Mutations in a nanobody designed against a Bacillota NUDIX hydrolase

Target, a NUDIX family hydrolase (possibly one domain of it): MHDLTQKTRKKDIIFEGQILRVRKDEAEMPDGQIVEREVVEHPGGVGIALENEDGKFFLVRQWRYAQEQETLEFPAGKKEKGEDPLMTAMREIVEETGYEGCDWKYLGSMMPTPAYDTEVIELYYARKGAFRGQHLDSDEDLDVAAYSLEELTDAVLAGKLRDAKTMYLTLLLRELRARGEI

Starting nanobody (VHH, 125 residues): QVQLQESGGGLVQAGGSLRLSCAASGGSISDYDIGWFRQAPGKEREFVAASYARAGYTYYADSVRGRFTISRDNAKNTVYLEMNSLKPEDTAVYYCAARDVRRVDIDPRTGYDFWGQGTQVTVSS

Predicted starting complex, target first:
């Protein structure tokens, strides 16, 4: 029997911010040993591969404060409390790119940092729809451009794309296209 | 800010070889993608080769692939362009250029903010 469950004995909230909540838990190992577990709670979000008529995908260039550098990423956004992830994706893609998506396809989910972070990112594919105008939040500043999968794949291999969901989506989309699934 | 100085240019016969150097100061080449560009008289500047800050990744223009090799020596803070099988068409002023890896640009040919003054390469027939 290979049940690896660790049972939570106690949750201690040590920080509560606007986005994150940090806990120090006591957890019971399968053998009964009590250990401390540090957990970052994050509401999760969506990542979106939006393809235009030329077969290129929109990515956003933005400054990631914690990493002190620019990143180039597939459009993404946090879920609002209780929001269905598809509704999040449909709202966020308009906000960041100005375009609606159509013919939506769910691509699965990912855990970018399962060792200590509860974040789950739900991934979607869509074709570019009608232009509705970009509406960024007041604290957002980003550029949008479209790239071919060849460009993105080369950039992943060269170490230029380092955001986890962007690296994963790039290679996943390449495989899905090779199989004719998108 | 980083400063770049090219050296190693000169006159060479067709089929010969030269090695250009791009010495950096005021910054570490480990923080920069480095590109080589060239400009012949009356022509626009063109991309030759790039070395990304991550070791082992290089890019070459089609016209030089297989003949030119770009490399780095982090200890000397220098990037090299080894040019073999030189042709008269390779005659140009060669420039090295740098772009900060904290600014994302995935095209190896664009986004270079810091430039050297150039070194002349002349290939005689």
């Amino acid at each position: 029997m290979h049940d690896l469950t660790q049972k939570t004995r106690k949750k201690d909230i040590i920080f509560e911010g606007q986005i994150l909540r940090v806990r120090k838990d006591e957890a019971e190992m399968p053998d009964g040993q009590i250990v401390e577990r540090e957990v970052v709670e994050h509401p999760g979000g969506v990542g979106i591969a939006l393809e235009n008529e030329d077969g290129k995908f929109f990515l956003v260039r933005q400054w990631r404060y914690a990493q002190e550098q620019e990143t180039l990423e597939f459009p993404a956004g946090k879920k609002e409390k209780g929001e269905d992830p598809l509704m999040t994706a449909m709202r966020e893609i308009v906000e960041e790119t100005g375009y609606e998506g159509c013919d939506w396809k769910y691509l699965g989910s990912m855990m970018p940092t399962p060792a200590y972070d509860t974040e789950v990112i739900e991934l979607y594919y869509a074709r570019k729809g009608a232009f509705r105008g970009q509406h960024l939040d007041s604290d957002e500043d980003l550029d949008v451009a479209a790239y071919s999968l060849e460009e993105l794949t080369d950039a992943v291999l060269a170490g230029k794309l380092r955001d986890a969901k962007t690296m994963y989506l790039t290679l996943l989309l390449r495989e899905l296209r090779a199989r004719g699934e998108i | 800010q980083v400063q770049l100085q090219e050296s190693g240019g000169g006159l060479v016969q067709a089929g010969g070889s030269l090695r250009l150097s791009c010495a950096a100061s005021g910054g570490s080449i480990s923080d920069y993608d480095i590109g080589w560009f060239r400009q012949a008289p009356g022509k626009e500047r063109e991309f030759v080769a790039a070395s990304y800050a991550r070791a082992g990744y290089t890019y070459y223009a089609d016209s030089v692939r297989g003949r030119f090799t770009i490399s780095r020596d982090n200890a000397k803070n220098t990037v090299y362009l080894e040019m073999n099988s030189l042709k008269p068409e390779d005659t140009a002023v060669y420039y090295c250029a740098a772009r900060d890896v904290r600014r994302v640009d995935i095209d190896p040919r664009t986004g270079y903010d810091f430039w050297g003054q150039g070194t002349q390469v002349t290939v005689s027939s």

The site comprised target strand residues R61, Q69 to L72 and Y147, a helix including E151 to A158, and the following loop, G159 to R162. At the start, the nanobody's CDR3 lay against the strands and reached the helix, CDR2 covered the helix end, and D33 of CDR1 formed a salt bridge with target K160. Numbering is sequential along each chain and follows no antibody scheme.

All structures were predicted, and all changes in binding were computed from them rather than measured. Each round was compared with the baseline, the best design up to that point. Mutated residues always belong to the nanobody.

Round 1. R54→G with R99→Y scored below the starting design, and the pair was dropped. In CDR2, R54 had grazed target A158 and G159, while R99 in CDR3 had placed a positive charge near target K160. The variant could not be placed reliably on the target. Removing a likely repulsion was evidently not enough, and the loss could not be assigned to either mutation.

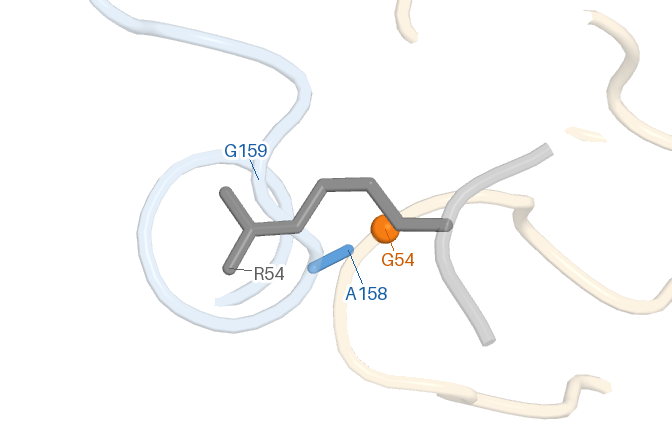
R54→G near target A158 and G159, with the old side chain in gray, the new one in orange and target residues in blue. Each close-up shows one of several predicted models, with close polar atoms joined by dashes; the text goes by what most predictions agree on, which may be fewer bonds.

Round 2. R103→Y with D105→E, both in CDR3, left the score about level and was not retained. R103 had formed a salt bridge with target E70 but also sat near the like-charged target R61. Tyrosine gave up both interactions and rested against target W63 and E70. E105, like the aspartate, only brushed target K160. Nanobody Y57 and V104 lost contact with target L157 and T71, respectively, so gains and losses may have cancelled.

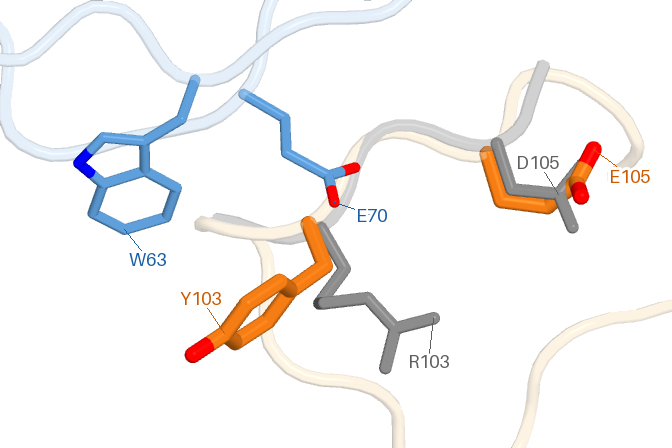
R103→Y and D105→E, shown with target W63 and E70.

Round 3. Y52→E with Y57→R was predicted to impair binding and was discarded. These CDR2 tyrosines had covered the helix end: Y52 lay against target A158 and K160, and Y57 against L157 and A158, with a hydrogen bond to the L157 backbone. No dependable binding geometry emerged for the variant. Charged side chains probably suited this partly nonpolar surface less well than the rings.

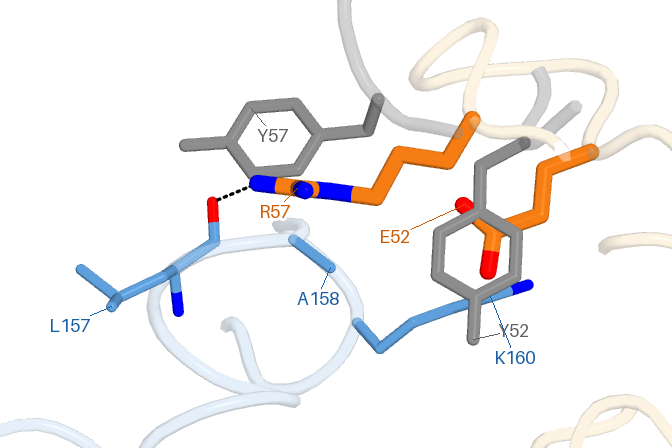
Y52→E and Y57→R beside target L157, A158 and K160.

Round 4. R99→A with I106→L was disfavored by the calculation, so the baseline stood. Alanine removed the positive charge near target K160. I106, in CDR3, had nestled against target L72, Y147 and A155, where strands and helix met. The variant's placement was uncertain. Leucine is as hydrophobic as isoleucine but branches differently, so shape may have mattered, although it was not tested alone.

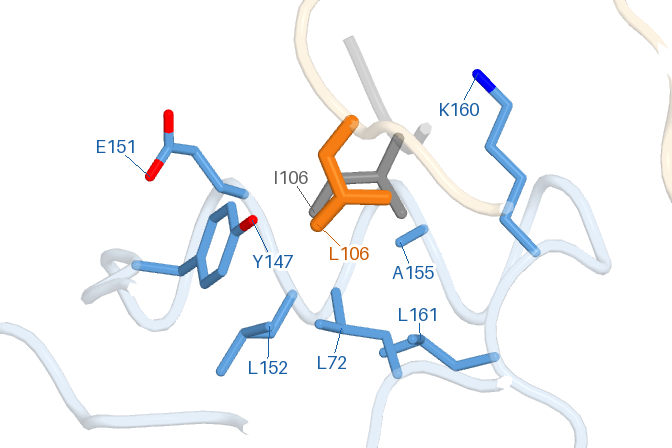
I106→L among target residues including L72, Y147 and A155.

Round 5. R54→K with R99→D scored about the same as the baseline and was set aside. D99 turned the like-charge pairing with target K160 into a salt bridge, while K54 lay against target R162 and created a new like-charge pairing. Nanobody A55 and I106 gained contacts, but Y57 lost its hydrogen bond and its contact with target A158, and V104 left target R61. The added salt bridge came with no net advantage.

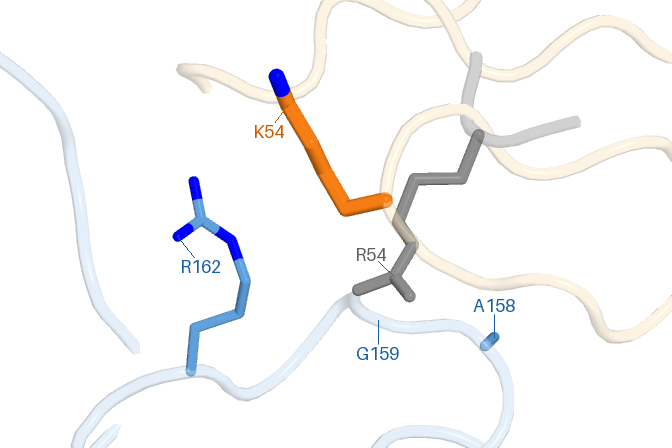
R54→K with target A158, G159 and R162.

Round 6. V104→Y, made alone, was far inferior by the score and was not kept. This CDR3 valine had fitted against target R61, E70, T71 and L72, and its backbone had hydrogen-bonded to E70. With tyrosine, the prediction gave no trustworthy arrangement of the complex. The larger ring may have been hard to accommodate in the loop as it then stood.

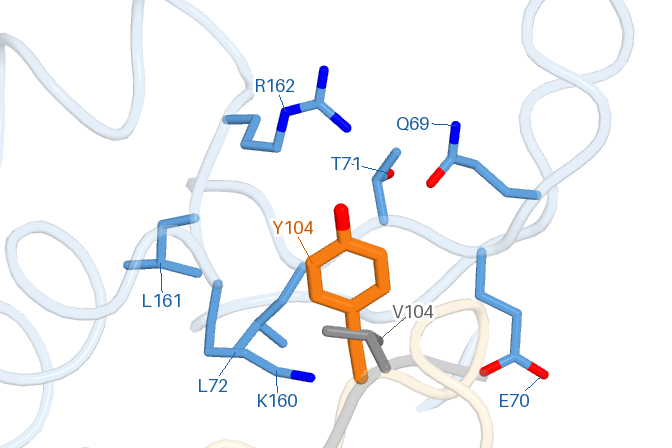
V104→Y near target Q69 to L72 and K160 to R162.

Round 7. D33→E with R54→D was predicted to leave binding essentially unchanged, and the baseline remained. The longer E33 preserved the salt bridge with target K160 and also lay against that lysine. D54 made no persistent contact, where arginine had made only a marginal one. Either acid therefore appeared workable at position 33, and position 54 tolerated a charge reversal in this pairing.

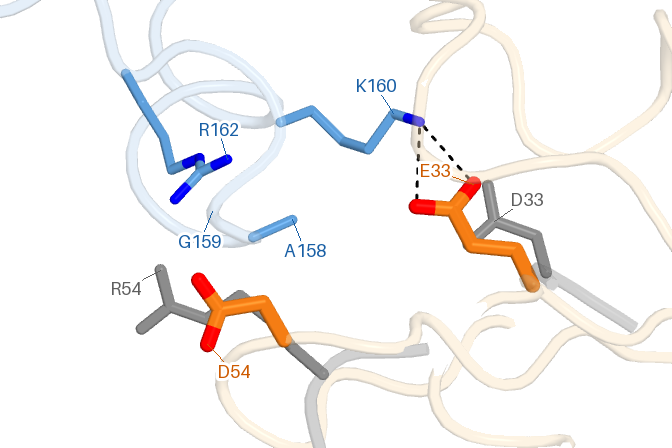
D33→E and R54→D with target A158, G159, K160 and R162.

Round 8. Y57→E with V104→H scored far below the baseline and was dropped. The pair replaced the ring on target L157 and A158 with an acid, and the valine on the target strands with a polar ring. The variant had no reliable modelled position. Both parts of the interface may have been weakened, but their contributions could not be separated.

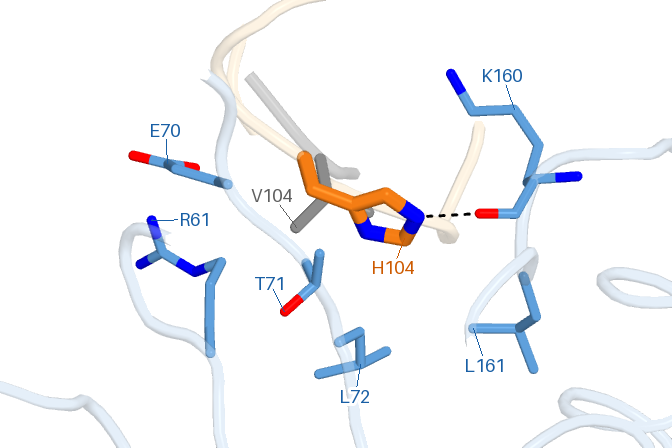
V104→H beside target R61, E70 to L72, K160 and L161.

Round 9. V101→A with R102→N, both in CDR3, was predicted to improve binding and became the baseline. V101 had made no stable contact, whereas the A101 backbone hydrogen-bonded to target K160. R102 had lain against target Q69 and shared a backbone hydrogen bond with E70; N102 touched both only lightly. Nanobody R103 drew away from target R61 and E70, and its backbone also bonded to K160. In CDR2, A55 gained contact with target A158, and Y57 now hydrogen-bonded to target D154 instead of L157. The smaller side chains may together have let CDR3 settle around K160.

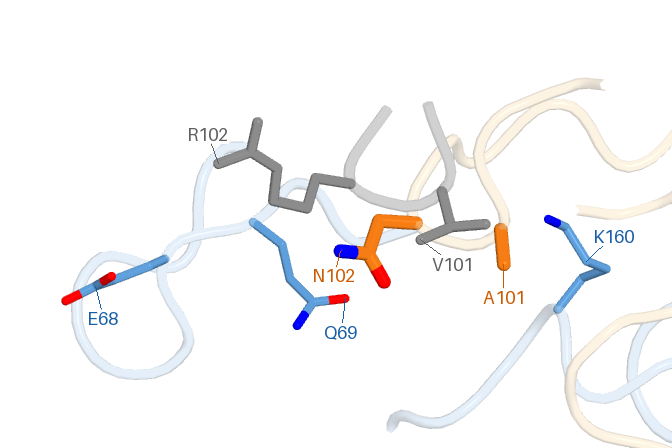
V101→A and R102→N with target E68, Q69 and K160.

Round 10. The calculation strongly disfavored Y57→A with I106→D, and neither was carried forward. Alanine removed the ring that had covered target L157 and A158 and the hydroxyl that had reached D154. Aspartate put a charge where isoleucine had met target L72, Y147 and A155, close to the acidic E151. No credible complex was obtained, and either change could plausibly have been responsible.

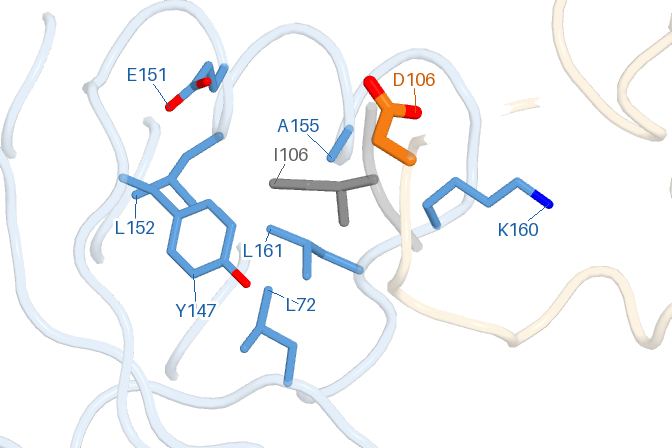
I106→D with surrounding target residues, including L72, Y147, E151 and A155.

Round 11. R103→S, a single mutation, was superior by the score and gave the next baseline. Both residues hydrogen-bonded to target K160 through the backbone, so the contacts did not explain the gain. Since round 9 the arginine side chain had lacked a steady partner, and shedding a long, positive group near target K160 and R61 may have helped.

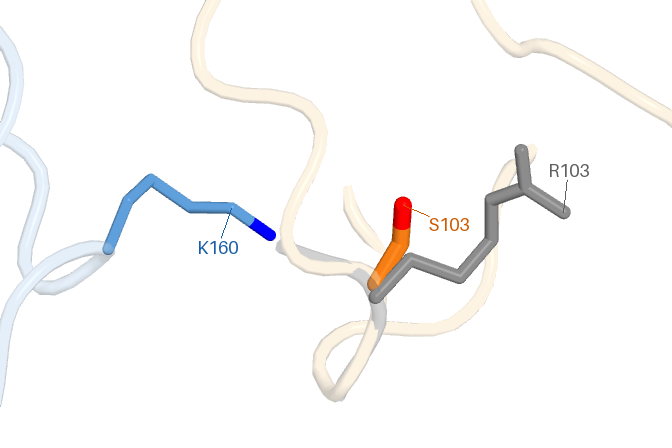
R103→S next to target K160.

Round 12. R54→Q with I106→W was predicted to impair binding severely and was discarded. By then R54 lay against target R162 despite their like charges, and I106 touched target L72, Y147, E151 and A155. The variant's position was unresolved. Because position 54 had accepted lysine and aspartate in earlier pairs, crowding by tryptophan was the likelier cause, though not an isolated one.

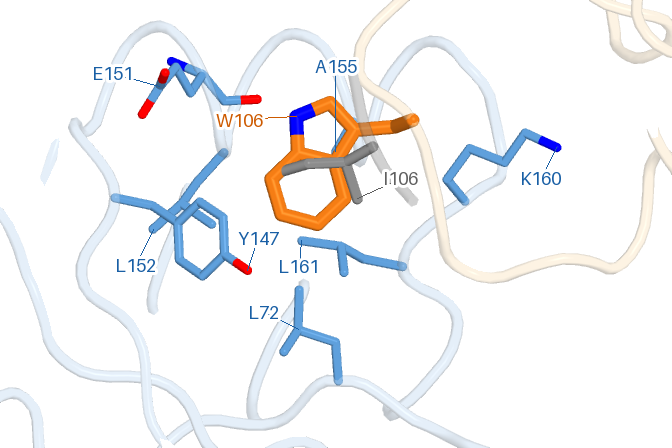
I106→W among target residues including L72, Y147, E151 and A155.

Round 13. G56→D with V104→Y scored above the baseline, and both were retained. D56, in CDR2, had no lasting target contact, like the glycine before it. Y104 lost valine's contact with target T71, stayed against R61 and E70, and added a hydrogen bond to R61. Nanobody I106 exchanged target E151 for the nonpolar L161. The same tyrosine had fared very poorly in round 6, so its effect depended on context. The smaller residues now at 101 to 103 may have made room for it, although D56 could also have contributed.

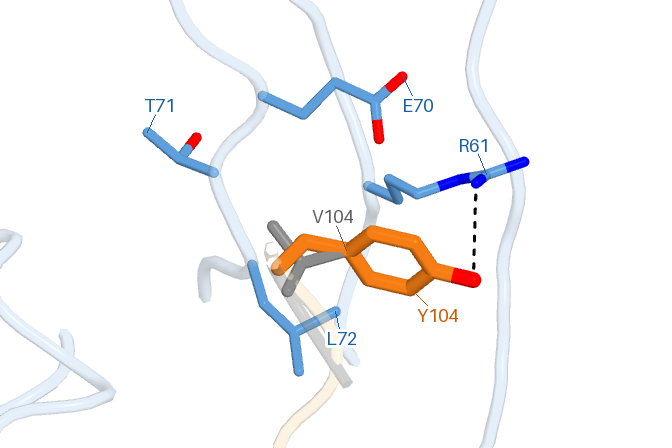
V104→Y against target R61, E70, T71 and L72.

Round 14. Y52→H with Y57→L was far inferior by the score, leaving the baseline in place. Y52 had rested on target A158 and K160, and Y57 on D154, L157 and A158, with its hydrogen bond to D154. Histidine offered a smaller, more polar ring, and leucine could not form that bond. The variant could not be positioned with confidence, leaving these explanations as inferences.

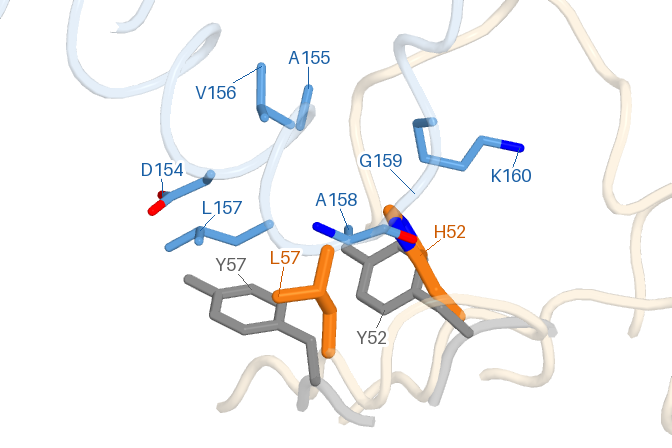
Y52→H and Y57→L laid onto the earlier design's pose, with target D154 to K160.

Round 15. Y52→F with Y57→I scored far below the baseline and was not adopted. F52 preserved the contacts with target A158 and K160. I57 touched only target D154, losing the hydrogen bond and the coverage of L157 and A158. Nanobody R54 shifted from target R162 to A158, A55 reached L157, Y59 hydrogen-bonded to D154, and D33 lay less closely against K160. The new contacts did not compensate, and the pattern pointed more to position 57 than to 52.

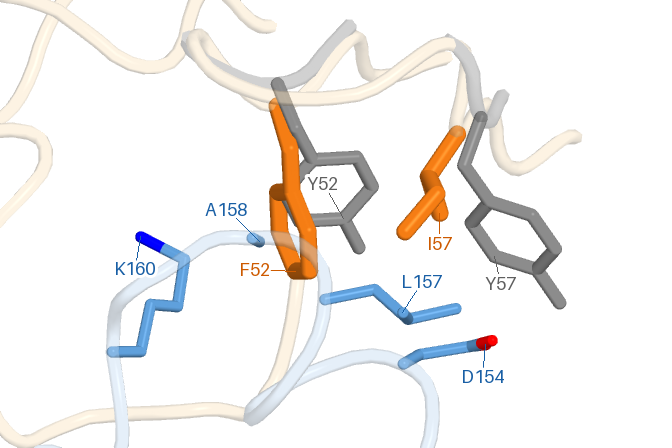
Y52→F and Y57→I with target D154, L157, A158 and K160, the old binder laid onto the new pose.

Round 16. N102→F alone was strongly disfavored by the calculation and was dropped. Asparagine had rested against target Q69, and no reliable complex was predicted with phenylalanine. Both arginine and asparagine had supported a modelled interface here, so a rigid, nonpolar ring probably suited this polar edge poorly or disturbed the loop.

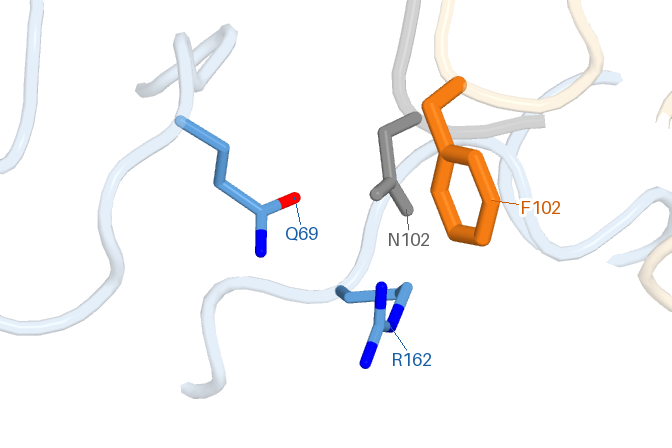
N102→F with target Q69 and R162.

Round 17. R99→S with Y104→W was favored by the calculation and was kept. S99 made no regular contact but removed the positive charge near target K160. W104 remained against target R61 and E70 and hydrogen-bonded to E70, where tyrosine had bonded to R61. Reduced repulsion and the broader ring were both plausible contributors, and neither was tested separately.

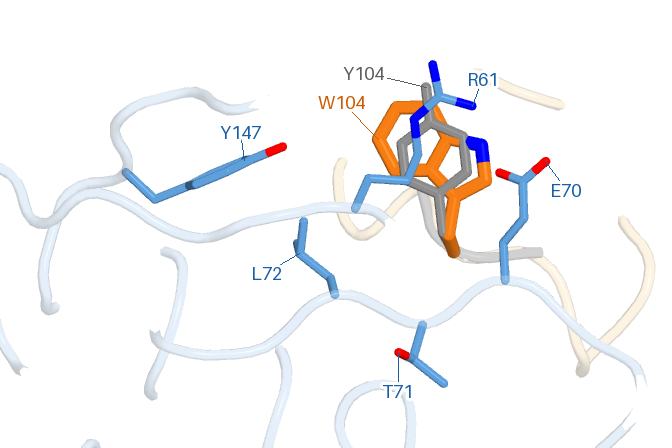
Y104→W with target R61, E70, T71, L72 and Y147.

The best design overall came from round 17 and carried G56→D, R99→S, V101→A, R102→N, R103→S and V104→W. It scored far above the starting nanobody, and its interface was predicted with confidence.

Final nanobody: QVQLQESGGGLVQAGGSLRLSCAASGGSISDYDIGWFRQAPGKEREFVAASYARADYTYYADSVRGRFTISRDNAKNTVYLEMNSLKPEDTAVYYCAASDANSWDIDPRTGYDFWGQGTQVTVSS

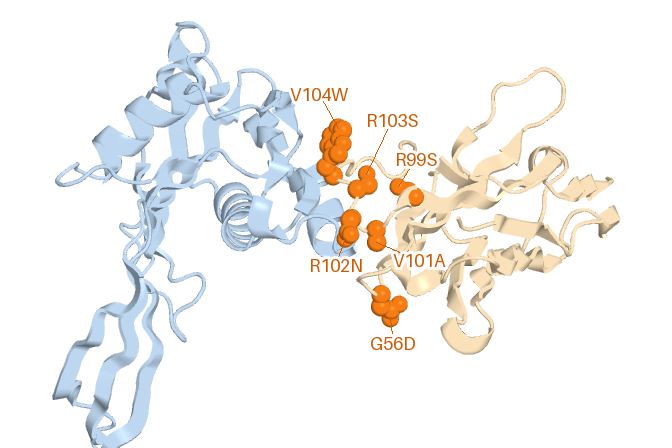
The whole final complex, with the target in pale blue, the nanobody in pale orange and side chains that differ from the start as orange spheres.

On the target helix, the predictions favored aromatic cover from CDR2: tyrosine at nanobody position 57, spanning L157 and A158 and hydrogen-bonding to D154, and a ring at 52 over A158 and K160. They also favored isoleucine at 106, against target L72, Y147, A155 and L161. Every variant that replaced Y52, Y57 or I106 scored lower, although each carried a second mutation.

Around target K160, the calculation favored an acid at nanobody position 33 and small residues at 101 and 103, whose backbones bonded to the lysine. Serine at 99 and asparagine at 102 completed a CDR3 with much less positive charge. Against target R61 and E70, a hydrogen-bonding aromatic at 104 was favored, but only in designs with the remodelled loop and D56. Positions 54 and 105 appeared more permissive.

The predictions argued against charged, small or aliphatic replacements for Y57, a charge or altered shape at 106, phenylalanine at 102, retaining an unpaired arginine at 103, and a ring at 104 in the original loop.